The target was the very-long-chain (3R)-3-hydroxyacyl-CoA dehydratase from Pentapetalae.

Target sequence: MPPPSNLYLFGYNSLQAFGWAIAIFRILSNFISTGSFYGGYASAGDLICLLQSVAFLEVIHGAIGLVPSGVVLPLMQWGGRTHFLLAIVRQIDEVQELPAVFITFLAWSLSEVHCIYCALSRGVVYW

Starting antibody Fv, with heavy chain (HC) and light chain (LC) each numbered sequentially: VH: EVQLLESGGGLVQPGGSLRLTCATSGFISKYNSLSWVRQAPGKGLEWVSSYSLLSGKIYYADSVKGRFTISRDNSKSTLSLHMNSLRAEDSALYFCAKDGIGPLGPTGFDSWGQGTLVTVSS VL: DIQMTQSPSTLSASVGDRVTITCRASQSIYVYLAWYQQKPGKAPKLLIYTADTLQSGVPSRFSGSGSGTEFTLTISSLQPDDFATYYCQHHFGPRLTFGQGTKVEIK

Modelled complex:
Amino acid sequence: MPPPSNLYLFGYNSLQAFGWAIAIFRILSNFISTGSFYGGYASAGDLICLLQSVAFLEVIHGAIGLVPSGVVLPLMQWGGRTHFLLAIVRQIDEVQELPAVFITFLAWSLSEVHCIYCALSRGVVYW
Amino acid sequence: EVQLLESGGGLVQPGGSLRLTCATSGFISKYNSLSWVRQAPGKGLEWVSSYSLLSGKIYYADSVKGRFTISRDNSKSTLSLHMNSLRAEDSALYFCAKDGIGPLGPTGFDSWGQGTLVTVSS
Amino acid sequence: DIQMTQSPSTLSASVGDRVTITCRASQSIYVYLAWYQQKPGKAPKLLIYTADTLQSGVPSRFSGSGSGTEFTLTISSLQPDDFATYYCQHHFGPRLTFGQGTKVEIK
Repeated sequence: MPPPSNLYLFGYNSLQAFGWAIAIFRILSNFISTGSFYGGYASAGDLICLLQSVAFLEVIHGAIGLVPSGVVLPLMQWGGRTHFLLAIVRQIDEVQELPAVFITFLAWSLSEVHCIYCALSRGVVYW
Repeated sequence: EVQLLESGGGLVQPGGSLRLTCATSGFISKYNSLSWVRQAPGKGLEWVSSYSLLSGKIYYADSVKGRFTISRDNSKSTLSLHMNSLRAEDSALYFCAKDGIGPLGPTGFDSWGQGTLVTVSS
Repeated sequence: DIQMTQSPSTLSASVGDRVTITCRASQSIYVYLAWYQQKPGKAPKLLIYTADTLQSGVPSRFSGSGSGTEFTLTISSLQPDDFATYYCQHHFGPRLTFGQGTKVEIK
């Protein structure tokens, strides 16, 4: 029987993967319907802000030893992405719908889904 | 195609108010912005205000902020510019304009109305 | 706000001449620049957007180039219909600015 911490991590990672998958769907649906990078933030920006903010829990997971990630690298990654997202993209209208933001959102969403899928698959195999 | 028709221009005293209306017809995407651009007699173009259909955000030039209000009535396909506290320097031909959408985002104004003349004179 | 400066303010040219108009932005607008043609008593007509993309229905003698802060509009062989005033305008961000205009006159 897996320990309660493994069930917690499975639940957390599954919810994060689901959220990032929704972000991918919104971003790609917007692009397919318009032929434009414009509207990527409007379609998924609030969701990505939420997912990224909640991802601070991953820093906490490393800090308390729940996962073997340590603290420094997860904190730097979370801080850098959150600063970019909340302080720059969310606040500055000139930047918000640029193609670079669209590409970043797509890259982050794909990366998160892939990395979480790998983590969940590893847990399932050993259980 | 897309057609824009301005109305509501006229002669008004300094400090007065005036409401311009832009009737829109044809296909306008939710990704477009609708704008007011003005041109004083013998002068260049000056952007006045924009309404983003995607976000609902409204932007004003500093010269008109606090005095002009832009609004949209989706049911009547109209864009309005309510102008208060009018000054002599607001005298101009006022155009309604629509941007285009390209792969990299908004383009320049690809559709323009004929303009409605506003004269502020005592 | 981003200031747009055009040069020259007035240009005299003959039919067949190659005409170049320059537009400078006070800060980088990347490629988000449009060019317009306006004849007296008429609304402006979009010629070029995104620095170098020709609007549908615009003759191929018009071309644009540039990025960052410096942009050019070129008319390869001036025609009688091309005597007009030309404006640049940035469309980087929600607050827009036009250049002061360049009048192209018959020499």

Every structure and every verdict on binding here came from prediction, not measurement.

The first variant was LC Y32→D, replacing a CDR-L1 tyrosine that rested against target L98. It was predicted to be deleterious. The complex could not be modelled with confidence, but a small, charged carboxylate would be a poor partner for a leucine.

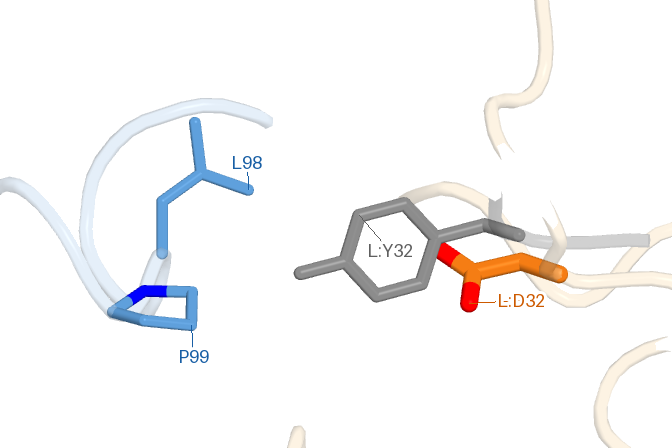
LC Y32→D near target L98 and P99, with the old side chain in gray, the new one in orange and target residues in blue. Here and below, any dashes link polar atoms that lie close in one sampled model; some don't hold up in repeat predictions, and the text doesn't count them.

In CDR-H3, HC G105→F put a ring where glycine had only grazed target S36 and Y38. The modelled interaction got weaker, and no reliable pose emerged. The loop may have lacked room for a bulky side chain there.

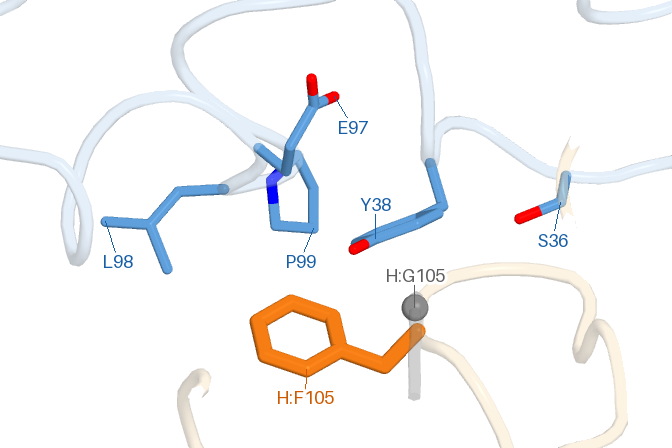
HC G105→F with target S36, Y38, E97, L98 and P99.

HC I101→F, in the same loop, changed an isoleucine that leaned on target Y38. This swap was predicted to be harmful. With the binder's placement uncertain, one can only suspect that the rigid ring fitted poorly beside the tyrosine.

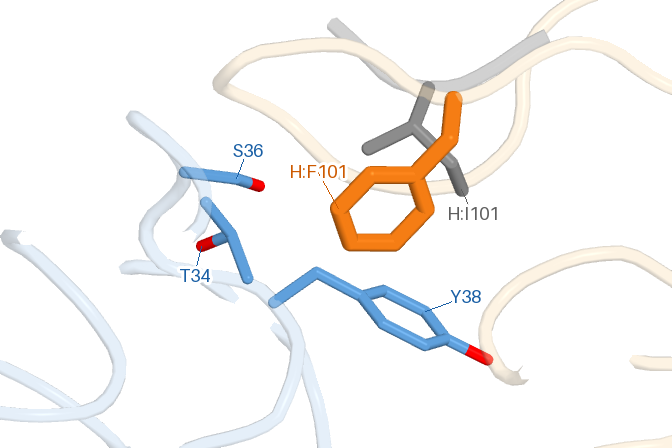
HC I101→F with target T34, S36 and Y38.

LC Y32→L offered target L98 an aliphatic neighbor in place of the tyrosine. The modelled interaction weakened, again without a trustworthy pose. Since aspartate and leucine both fell short, the position probably needed the tyrosine's reach or flat face, beyond mere hydrophobicity.

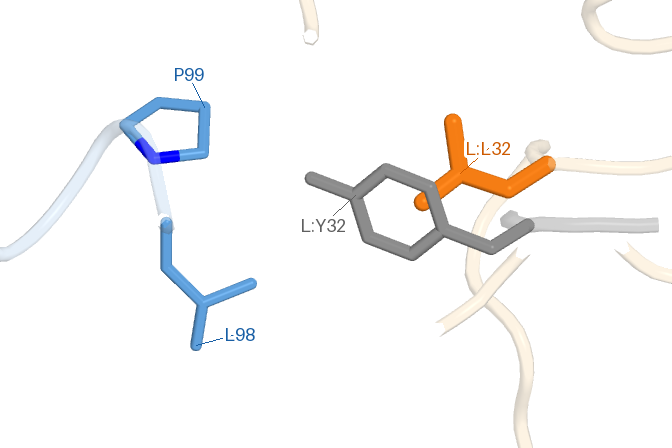
LC Y32→L with target L98 and P99.

HC P103→F replaced a CDR-H3 proline whose backbone hydrogen-bonded to target S36 and to the backbone of target F37. The swap was predicted to be neutral and was not kept. Those bonds survived, and the new ring settled against target F31 and F37. The main chain seemed to matter more than the side chain here.

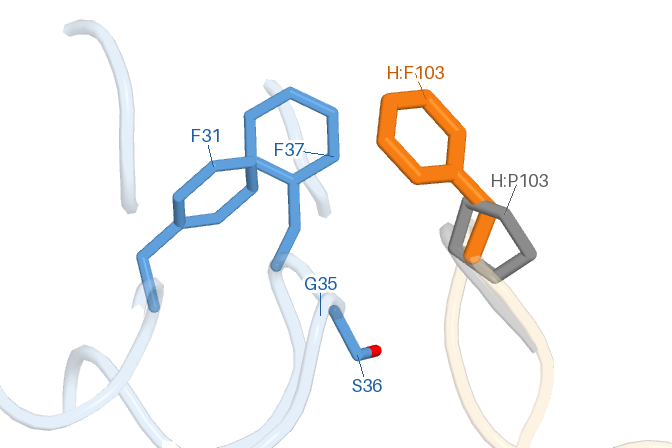
HC P103→F with target F31, G35, S36 and F37.

HC S55→K lengthened a CDR-H2 residue that had no consistent contact with the target. It was predicted to be beneficial, and this variant became the running best. The lysine only brushed target D93, Q96 and E97, but a positive charge plausibly suited that acidic stretch even without a fixed partner.

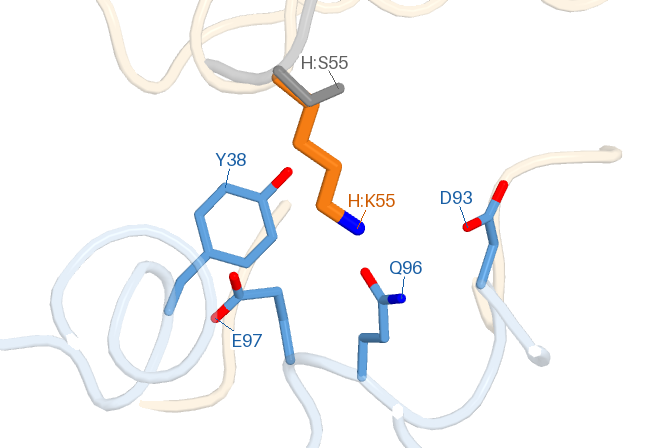
HC S55→K with target Y38, D93, Q96 and E97.

With that lysine in place, HC G105→R changed the glycine lying at the edge of target S36 and Y38. The modelled interaction got much weaker. No dependable pose was found, though crowding could explain both this result and the earlier one with phenylalanine.

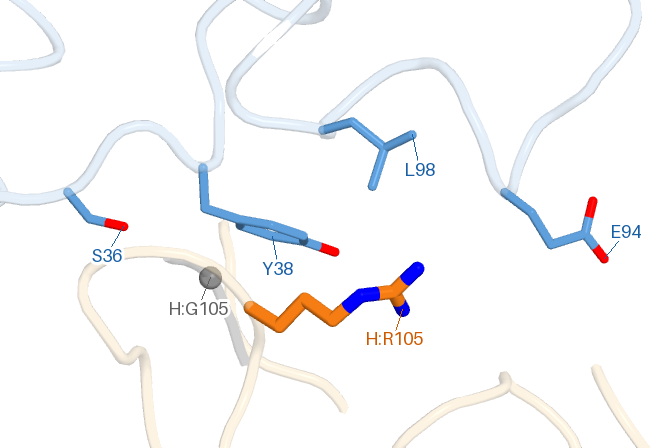
HC G105→R with target S36, Y38, E94 and L98.

In CDR-L3, LC P94→Y replaced a proline that sat against target E94. The modelled interaction got stronger, so the swap joined the running best. The tyrosine lay against target D93 and E94 and hydrogen-bonded to target Y38, while HC K55 gained a salt bridge to target E97. A long ring with a polar tip apparently helped tie the two target patches together.

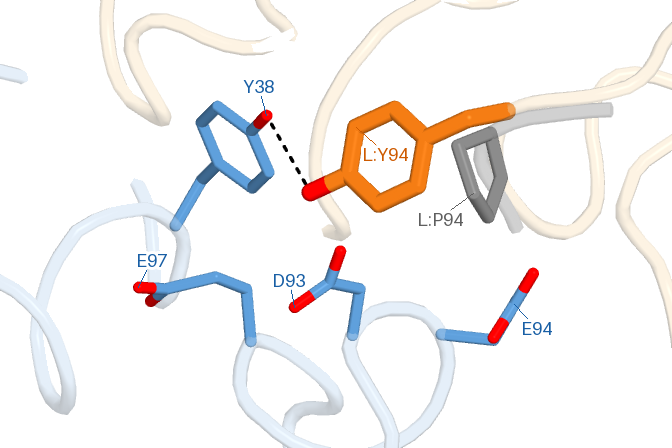
LC P94→Y with target Y38, D93, E94 and E97.

HC L54→E put an acid in place of a CDR-H2 leucine nestled among target Y38, A42 and E97. It was predicted to be deleterious. The glutamate kept just a glancing contact with target A42, and neighboring HC K55 lost its hold on target Q96 and E97. Lost hydrophobic contact and repulsion from target E97 probably both contributed.

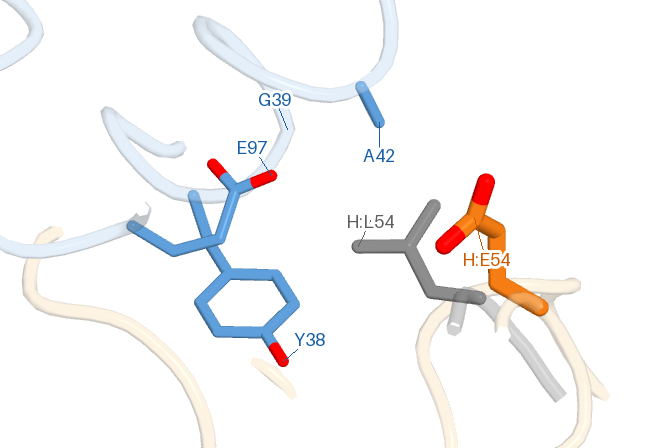
HC L54→E with target Y38, G39, A42 and E97.

HC P106→L exchanged another CDR-H3 residue that bordered target Y38. The change was predicted to be harmless but no help, so proline stayed. Leucine touched the same tyrosine, suggesting that either nonpolar side chain could do the job.

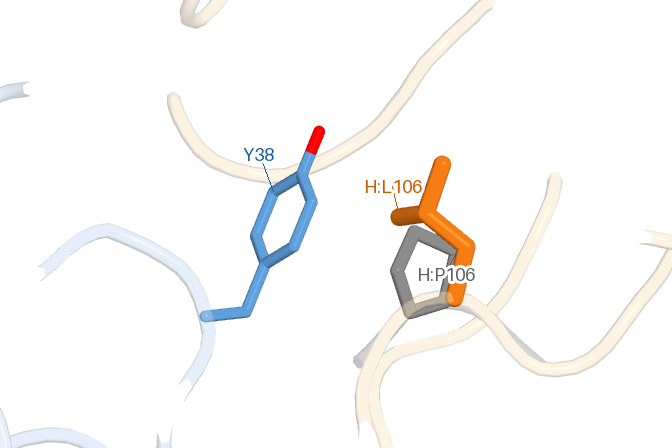
HC P106→L with target Y38.

HC K57→D reversed the charge of a CDR-H2 lysine that lay against target D93 and formed a salt bridge with it. The modelled interaction got weaker. The aspartate sat close to target D93, likely turning attraction into repulsion. The losses spread as well: HC K55 let go of target E97, and LC F92 of target L98.

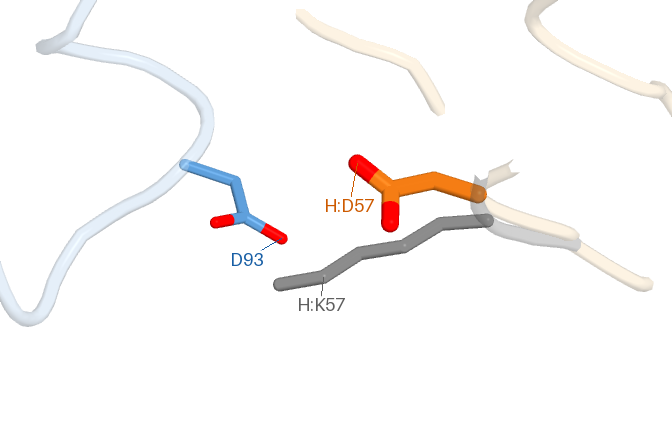
HC K57→D with target D93.

HC I101→L moved the branch point of the side chain resting on target Y38. This was predicted to be helpful and was carried into the running best. Leucine kept that contact and also reached target S36. With size and hydrophobicity essentially unchanged, the gain probably came from shape.

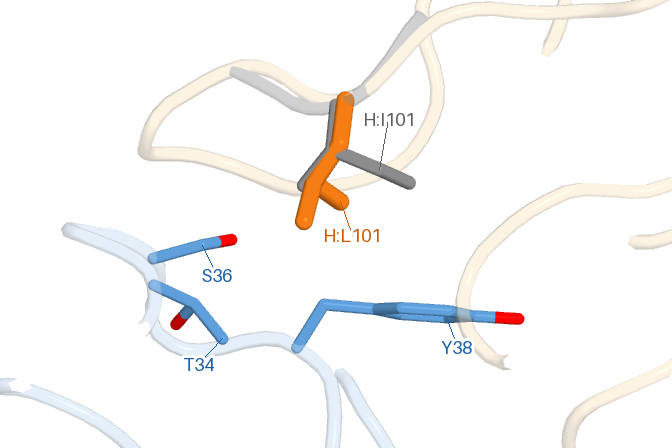
HC I101→L with target T34, S36 and Y38.

Next door, HC G102→S added a small side chain to a glycine whose backbone hydrogen-bonded to target S36. The predicted effect was neutral, and glycine was retained. The bond persisted, as it needed no particular side chain, although HC L104 slipped off target F37.

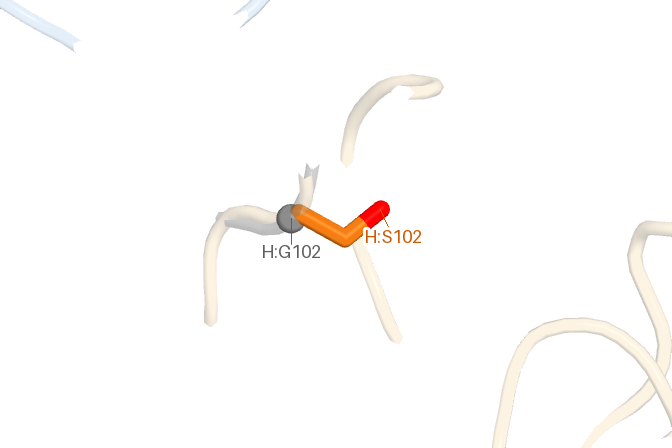
HC G102→S, with no target residue near enough to be drawn.

HC G105→K placed a flexible, charged chain at the glycine skirting target S36 and Y38. It was predicted to be strongly deleterious. The lysine scarcely reached target Y38, HC L54 lost contact with target Y38 and E97, and the salt bridge from HC K55 to target E97 broke. As with phenylalanine and arginine, the likely trouble was a large residue where the loop needed glycine's compactness or backbone freedom.

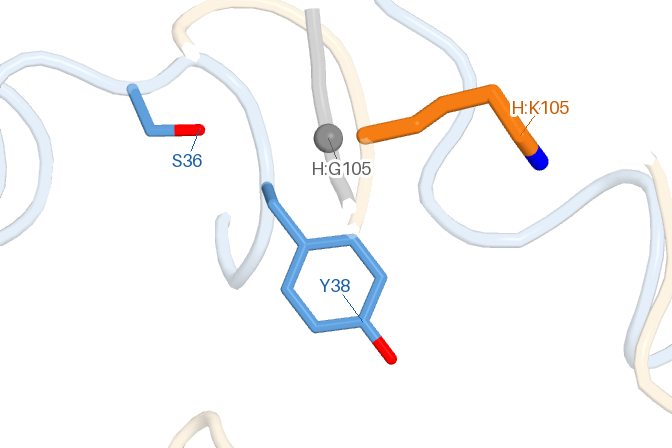
HC G105→K with target S36 and Y38.

HC L104→I reshaped the CDR-H3 side chain lying against target F37. The modelled interaction was essentially unchanged, and the running best kept its leucine. Isoleucine touched target F37 and also P99, so this hydrophobic spot appeared to accept either isomer.

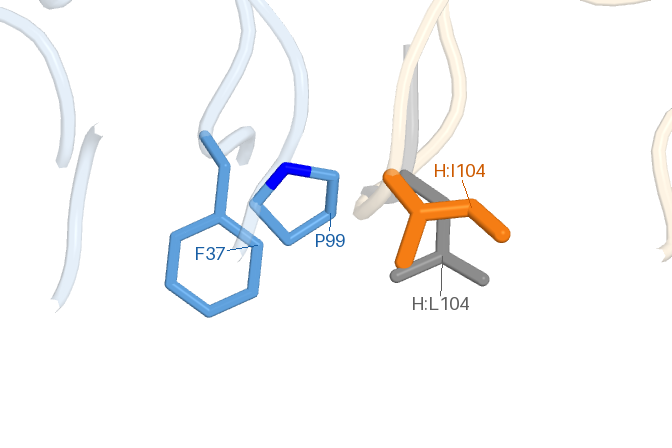
HC L104→I with target F37 and P99.

HC L101→M substituted an unbranched chain for the leucine that met target S36 and Y38. The swap was predicted to be harmful and was dropped. Methionine touched the same residues, so the contacts did not explain the decline. Leucine may simply have fitted more snugly than the other side chains tried there.

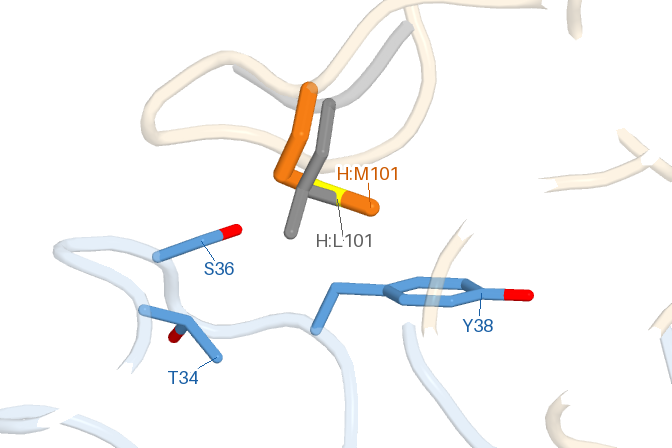
HC L101→M with target T34, S36 and Y38.

The best design overall carried HC S55→K, HC I101→L and LC P94→Y. Its modelled interaction was far stronger than that of the starting antibody, though confidence in the interface was only moderate.

Final sequence: VH: EVQLLESGGGLVQPGGSLRLTCATSGFISKYNSLSWVRQAPGKGLEWVSSYSLLKGKIYYADSVKGRFTISRDNSKSTLSLHMNSLRAEDSALYFCAKDGLGPLGPTGFDSWGQGTLVTVSS VL: DIQMTQSPSTLSASVGDRVTITCRASQSIYVYLAWYQQKPGKAPKLLIYTADTLQSGVPSRFSGSGSGTEFTLTISSLQPDDFATYYCQHHFGYRLTFGQGTKVEIK

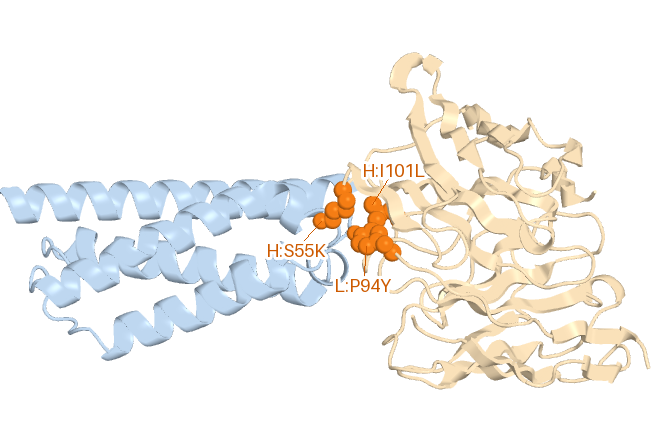
The whole final complex, with the target in pale blue, the binder in pale orange and side chains that differ from the start as orange spheres.

For this target, the predictions favored a binder that engaged two patches. Around target S36, F37 and Y38, they favored closely fitted nonpolar side chains: leucine at HC 54 and HC 101, leucine or isoleucine at HC 104, and proline or leucine at HC 106. HC 102 and HC 103 supplied backbone hydrogen bonds and tolerated the swaps tried.

Along target D93 to L98, they favored lysines at HC 55 and HC 57 for the acids, tyrosine at LC 32 against the leucine, and tyrosine at LC 94 reaching across to target Y38. HC Y31 hydrogen-bonded to target N30, HC Y59 did the same with target D93, and LC F92 touched target L98, but none of these was varied.

The predictions argued against acids at HC 54 or HC 57, aspartate or leucine at LC 32, and phenylalanine or methionine at HC 101. Most of all, they favored leaving HC 105 as glycine, since every large side chain tried there weakened the modelled interaction, and the positively charged ones did so severely.